The target is a tail assembly chaperone from Corynebacterium. Its binding site is mostly helical and mixes hydrophobic side chains with acidic and neutral polar ones.

Target sequence: MAAKKNAKKNTKPTNDWFNYTTSNGDDITLPPIDSIITVGDRRRAKRDGLDDEDFSWMILERAADKSDDGTLDVIDNMHMDEFNTFMQDWSEGGDKS

The starting design is a 63-residue minibinder: MSEPERLLERFRDFVIRKLEGRFEDEVLRIYREGARKIRESSHPNETYFVAFSKLLVFLLFNN

In silico complex, binder last:
Amino acid sequence: MAAKKNAKKNTKPTNDWFNYTTSNGDDITLPPIDSIITVGDRRRAKRDGLDDEDFSWMILERAADKSDDGTLDVIDNMHMDEFNTFMQDWSEGGDKS
Amino acid sequence: MSEPERLLERFRDFVIRKLEGRFEDEVLRIYREGARKIRESSHPNETYFVAFSKLLVFLLFNN
Repeated sequence: MAAKKNAKKNTKPTNDWFNYTTSNGDDITLPPIDSIITVGDRRRAKRDGLDDEDFSWMILERAADKSDDGTLDVIDNMHMDEFNTFMQDWSEGGDKS
Repeated sequence: MSEPERLLERFRDFVIRKLEGRFEDEVLRIYREGARKIRESSHPNETYFVAFSKLLVFLLFNN
């Protein structure tokens, strides 16, 4: 706790939020991808037979809900090619192991 | 280069970055199936996202 709560200007938490700038110059900030998923999410997905694409949409929407208003609108306006780049970068930017 | 070939290269590059010596049998199986589907698809960008999602979910729950 102490290292996270130093009184300096805290521009982001210790978990390093993911930042992405679209080709139009819009900015997206999301929490790290591994900080969104709960044990219950995995259980329900496996129990209910949700496919992996459905799971990806669910975690993206949950992350966007924790972010600035309008984040999903920015994402919705991406062409699919840029969206695939964005999702891949998010998945890699939240964990460097 | 065709769009499916470009997407196949992107998927391969993503897989390689995730192959740090762990779960390689499962990751390679996911890669082979995803690459085949991307090559055969009339909608390669959507098929790419499906293949990517399968690998992403596997990595999130097994890493």

The binder's helix 3 lies against target residues including D52, F55, W57, M80 and M87, while its helix 1 meets target Q88 and E92. Every structure and binding effect here is computed rather than measured. Each trial makes changes to the best design so far.

## Trial 1: Binder positions 52 and 53

What happens with F52->E and S53->R?

Result: Computed binding drops sharply, and no reliable pose emerges. Binder F52 normally rests against target M87, Q88 and S91, while binder S53 hydrogen-bonds to target S56. Burying charge at either spot is probably costly.

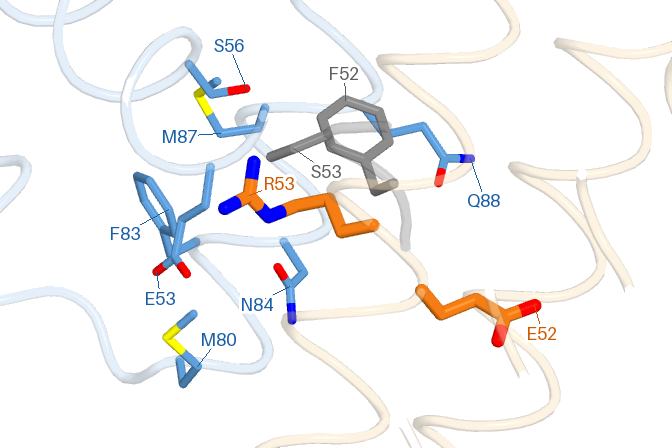
F52->E and S53->R are overlaid on the earlier pose, with old side chains gray, new ones orange, and target residues including S56 and M87 blue. Only one of the repeated predictions is pictured each time, with dashes for its possible hydrogen bonds; a bond that most other predictions lack is treated as absent in the text.

## Trial 2: Binder positions 45 and 56

How do N45->D and L56->R fare?

Result: They are expected to hurt. Binder R56 keeps leucine's contact with target I33 and adds hydrogen bonds to target S56 and S91. Binder D45 retains asparagine's contacts but sits near target D81, so charge repulsion may outweigh those gains.

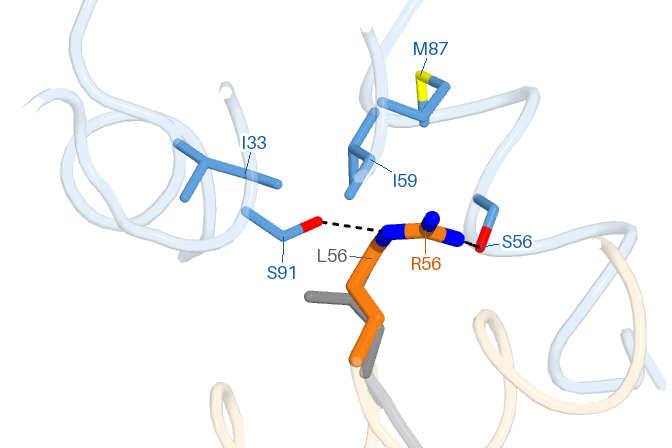
L56->R is shown with target I33, S56 and S91.

## Trial 3: Binder positions 18 and 52

What about K18->Y with F52->V?

Result: The pair underperforms badly in silico, with no dependable pose. Binder K18 only grazes target S91 and E92, so suspicion falls on valine, which may be too short to replace phenylalanine against target M87.

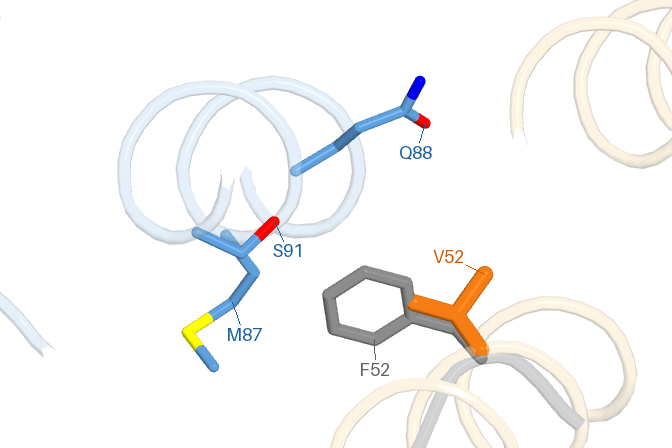
F52->V appears beside target M87, Q88 and S91.

## Trial 4: Binder positions 14 and 50

What do F14->N and V50->S do?

Result: They are predicted to destabilize the complex greatly, leaving its geometry uncertain. Binder F14 lies against target Q88 and E92, whereas binder V50 just brushes target E53. Losing the ring's broad surface may matter more.

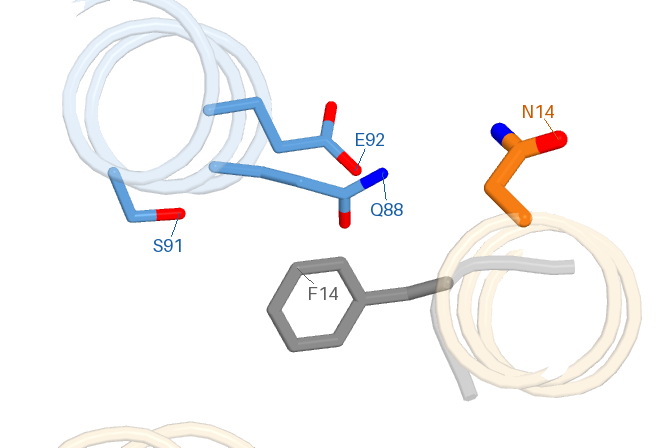
F14->N is overlaid on the earlier pose near target Q88 and E92.

## Trial 5: Binder positions 14 and 48

And if F14->N comes with Y48->N?

Result: Computed binding falls steeply, and the binder has no clear placement. Binder Y48 leans on target N84 and hydrogen-bonds to target Q88. Asparagine can also form hydrogen bonds, but likely lacks the reach of either ring.

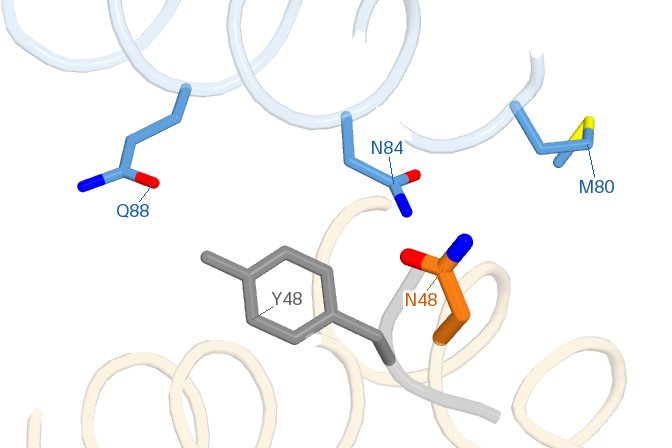
Y48->N is shown with target M80, N84 and Q88.

## Trial 6: Binder positions 10 and 52

Do R10->H and F52->N help or hurt?

Result: They are expected to hurt severely, and give no trustworthy pose. Binder R10 only skims the target around D81 and T85, so replacing the binder ring beside target M87 with a small amide seems the likelier cause.

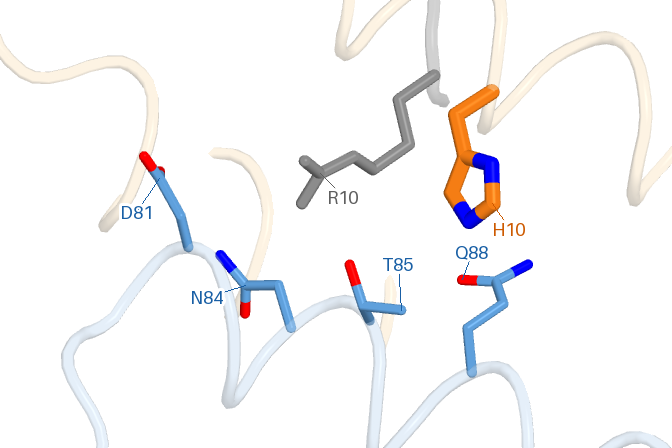
R10->H appears with target D81, N84, T85 and Q88.

## Trial 7: Binder positions 18 and 45

What follows from K18->S and N45->R?

Result: Computed binding goes down. Binder S18 loses lysine's faint contacts with target S91 and E92. Binder R45 still meets target M80 and N84 and now reaches D81, so the contacts offer no clear explanation.

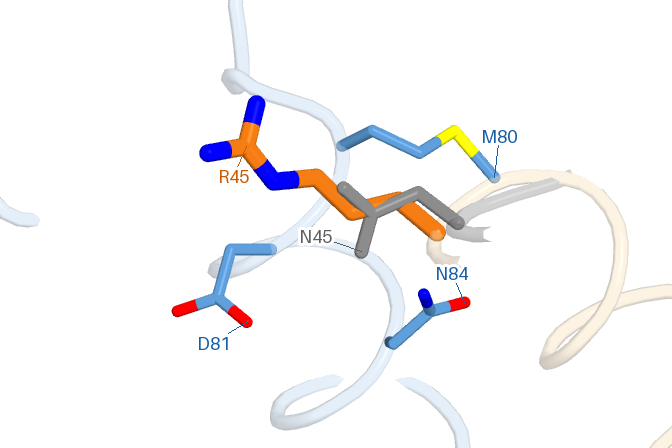
N45->R is drawn beside target M80, D81 and N84.

## Trial 8: Binder positions 14 and 60

How does the design respond to F14->Q and L60->R?

Result: The changes are predicted to diminish binding greatly, with no settled pose. Binder L60 normally makes a hydrophobic contact with target I37, which arginine probably suits poorly. The binder also loses its ring beside target Q88 and E92.

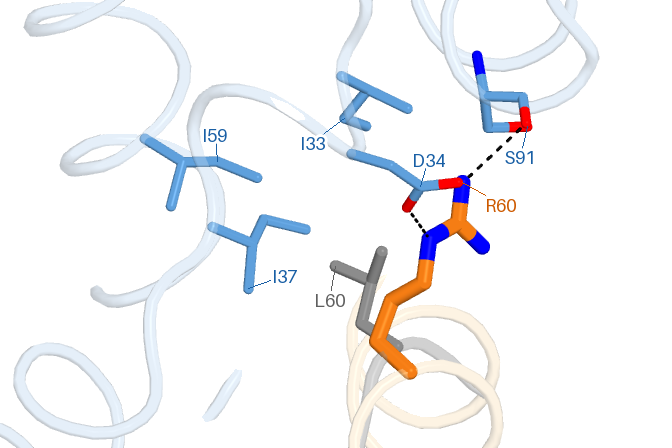
L60->R is shown with target I33, D34 and I37.

## Trial 9: Binder positions 54 and 56

What comes of K54->Q and L56->S?

Result: The variant underperforms by a wide margin in silico and cannot be placed reliably. It gives up a positive charge beside target D52 and a leucine against target I33, and either loss could contribute.

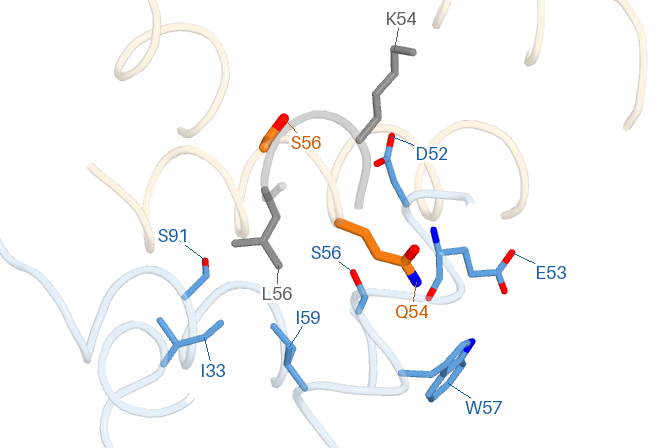
K54->Q and L56->S are overlaid on the earlier pose near target I33 and D52.

## Trial 10: Binder positions 45 and 56

What if N45->F accompanies L56->D?

Result: Computed binding plunges, leaving the pose unresolved. Aspartate is probably a poor substitute for leucine against hydrophobic target I33, and phenylalanine may crowd asparagine's spot by target M80 and N84.

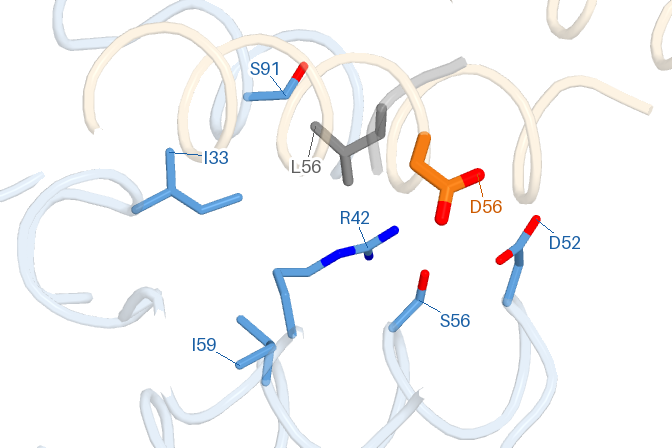
L56->D appears with target I33, S56 and I59.

## Trial 11: Binder positions 36 and 45

How do R36->E and N45->Q fare?

Result: They are predicted to stabilize the complex, and both carry forward. Binder Q45 keeps the contact with target M80 and the backbone hydrogen bond to target N84, while adding hydrogen bonds to target D81 and N84. Glutamine's extra carbon plausibly brings its amide within reach.

Elsewhere, binder K18 gains a salt bridge to target E92. Binder position 36 has no lasting target contact before or after, though an indirect contribution is possible.

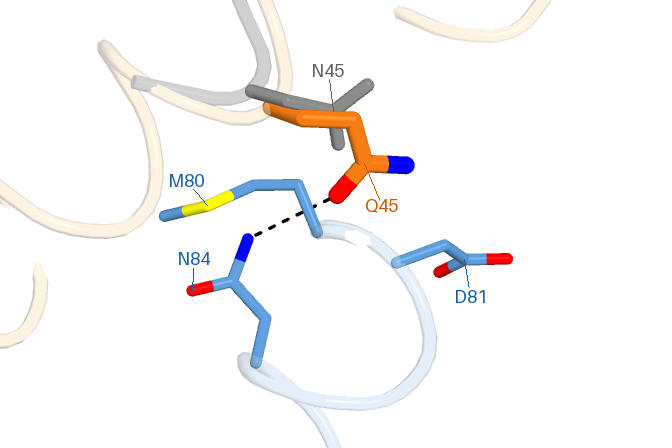
N45->Q is shown with target M80, D81 and N84.

## Trial 12: Binder positions 49 and 54

What happens with F49->S and K54->L?

Result: The pair outperforms the best design so far in silico, and both changes are kept. The contacts do not readily explain this. Binder F49 nestles among target E53, S56, W57, M80, F83 and M87, whereas serine hardly reaches the surface. Binder L54 touches target D52, as lysine does.

Helix 1 contacts also shift. Binder L7 gains target N84 and Q88, binder R10 loses its bonds to target D81 and T85, and binder F14 leaves target Q88.

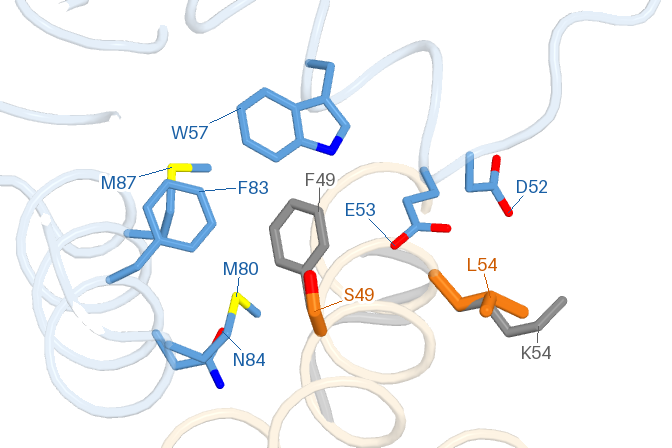
F49->S and K54->L appear with target D52, W57, M80 and F83.

## Trial 13: Binder positions 11 and 57

What about F11->Y with V57->R?

Result: They are expected to hurt greatly, and no convincing pose forms. Binder F11 sits against target Q88, S91 and E92, and binder V57 against target D52 and F55. An added hydroxyl or a long charged side chain may not fit.

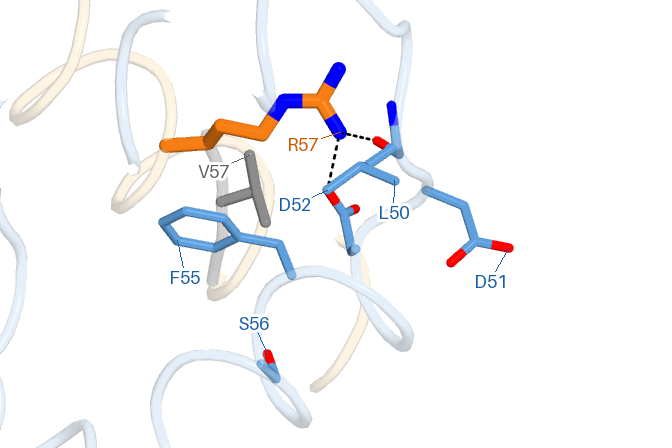
V57->R is drawn beside target D52 and F55.

## Trial 14: Binder positions 48 and 54

What do Y48->F and the reversion L54->K do?

Result: Computed binding goes far down, with no secure pose. Phenylalanine lacks the hydroxyl for hydrogen bonding to target Q88, and lysine replaces leucine beside target D52. Earlier designs dock with that lysine, though alongside binder F49, so either change could be responsible.

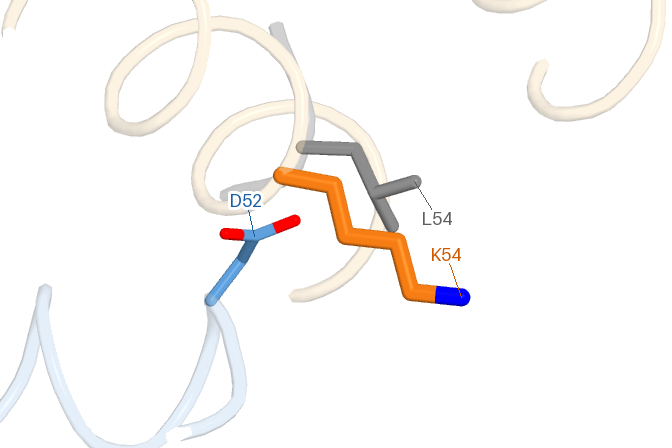
L54->K is overlaid on the earlier pose beside target D52.

## Trial 15: Binder positions 57 and 60

Do V57->L and L60->K help or hurt?

Result: They are predicted to destabilize the complex severely, leaving the binder's placement unclear. Binder L60 touches target I37 and has a backbone hydrogen bond to target R42. Lysine may suit neither neighbor, while the larger leucine could crowd target F55.

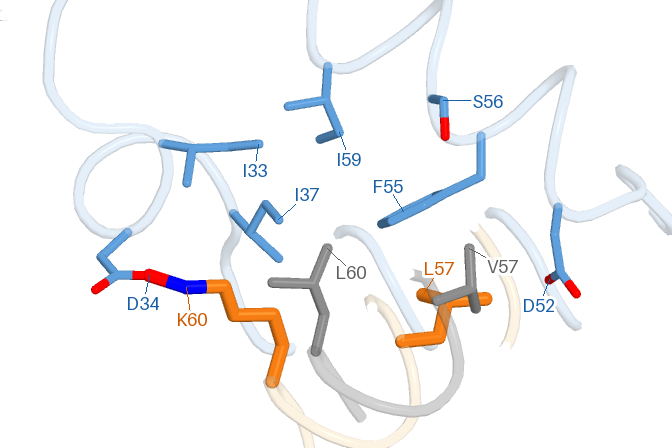
V57->L and L60->K are shown with target I37, D52 and F55.

## Trial 16: Binder positions 20 and 49

What follows from E20->K and the reversion S49->F?

Result: Together they are predicted to boost binding, and both carry forward. Unlike serine, binder F49 fills the patch around target W57, M80, F83 and M87, and binder Q45 regains contact with target M80. Burying this hydrophobic surface is the likely benefit. Binder loop position 20 makes no stable contact either way, although lysine could complement the acidic target from a distance.

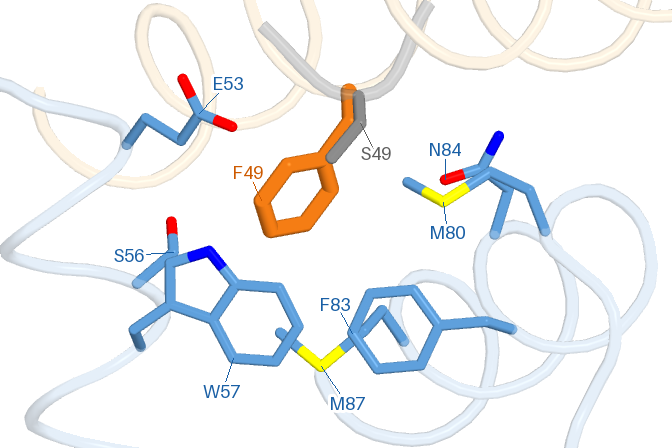
S49->F appears among target W57, M80, F83 and M87.

## Trial 17: Binder positions 45 and 49

How does the design respond to Q45->M and F49->H?

Result: It underperforms heavily in silico. Binder M45 still touches target M80 and D81 but loses the side-chain hydrogen bond to target N84. Binder H49 hydrogen-bonds to target E53 while losing target S56, M80 and M87. Since serine is tolerated there in trial 12, lost packing alone seems insufficient; burying a polar ring or removing the amide may matter.

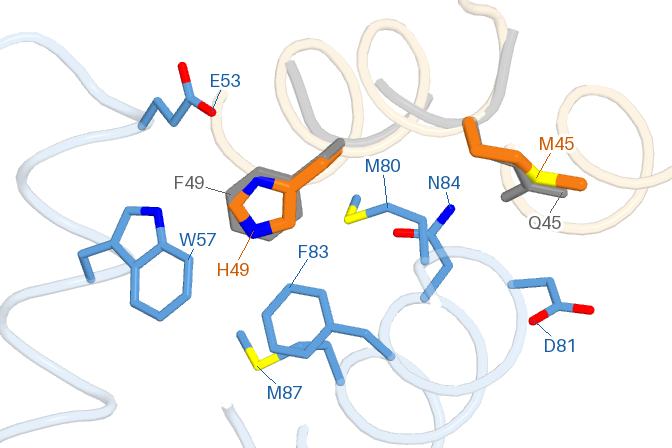
Q45->M and F49->H are drawn with target E53, W57, M80 and N84.

## Trial 18: Binder positions 7 and 50

What comes of L7->T and V50->E?

Result: Computed binding declines sharply. Binder L7 rests on target N84 and Q88, with a backbone hydrogen bond to the latter, whereas threonine only grazes Q88. Binder E50, like valine, scarcely meets target E53, but their like charges may repel.

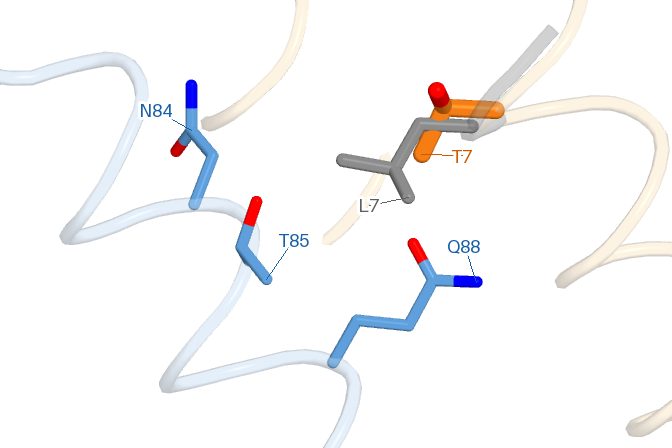
L7->T is shown with target N84, T85 and Q88.

## What this target wants

The best design overall comes from trial 16. It carries R36->E, N45->Q, K54->L and E20->K, and far outperforms the start in silico.

Final sequence: MSEPERLLERFRDFVIRKLKGRFEDEVLRIYREGAEKIRESSHPQETYFVAFSLLLVFLLFNN

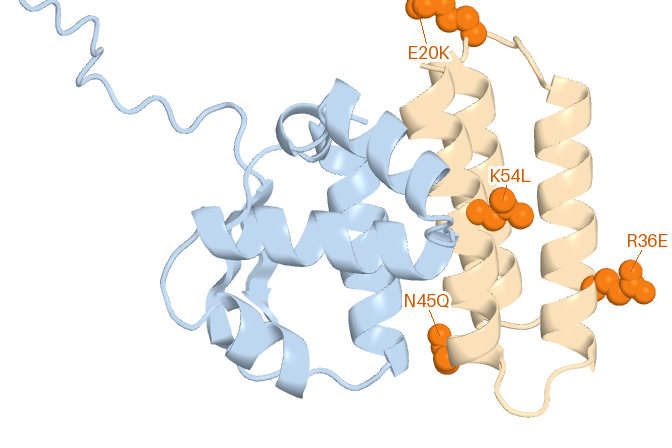
The final complex shows the target in pale blue and the binder in pale orange, with side chains that differ from the start as orange spheres.

Because changes come in pairs, preferences at single positions are inferences. The predictions favor a largely hydrophobic face on binder helix 3. Aromatic F49 and F52 cover the region around target W57, F83 and M87, although serine at binder position 49 is tolerated alongside L54. Binder L56, V57, L60 and F61 cover target I33, I37 and F55, and binder L54 sits beside target D52.

The favored polar contacts on this helix are neutral: binder Q45 hydrogen-bonds to target N84, binder Y48 to target Q88, and binder S53 to target S56. On helix 1, hydrophobic L7, F11 and F14 lie along the target from N84 to D95, while binder R10 and K18 form salt bridges with target E92 and D95, respectively.

The predictions disfavor small or polar replacements at binder positions 14 and 52, charges at 56, 57 and 60, and an acid near target D81. Acidic as this target is, the modelled binder does best with positive charges flanking its hydrophobic face.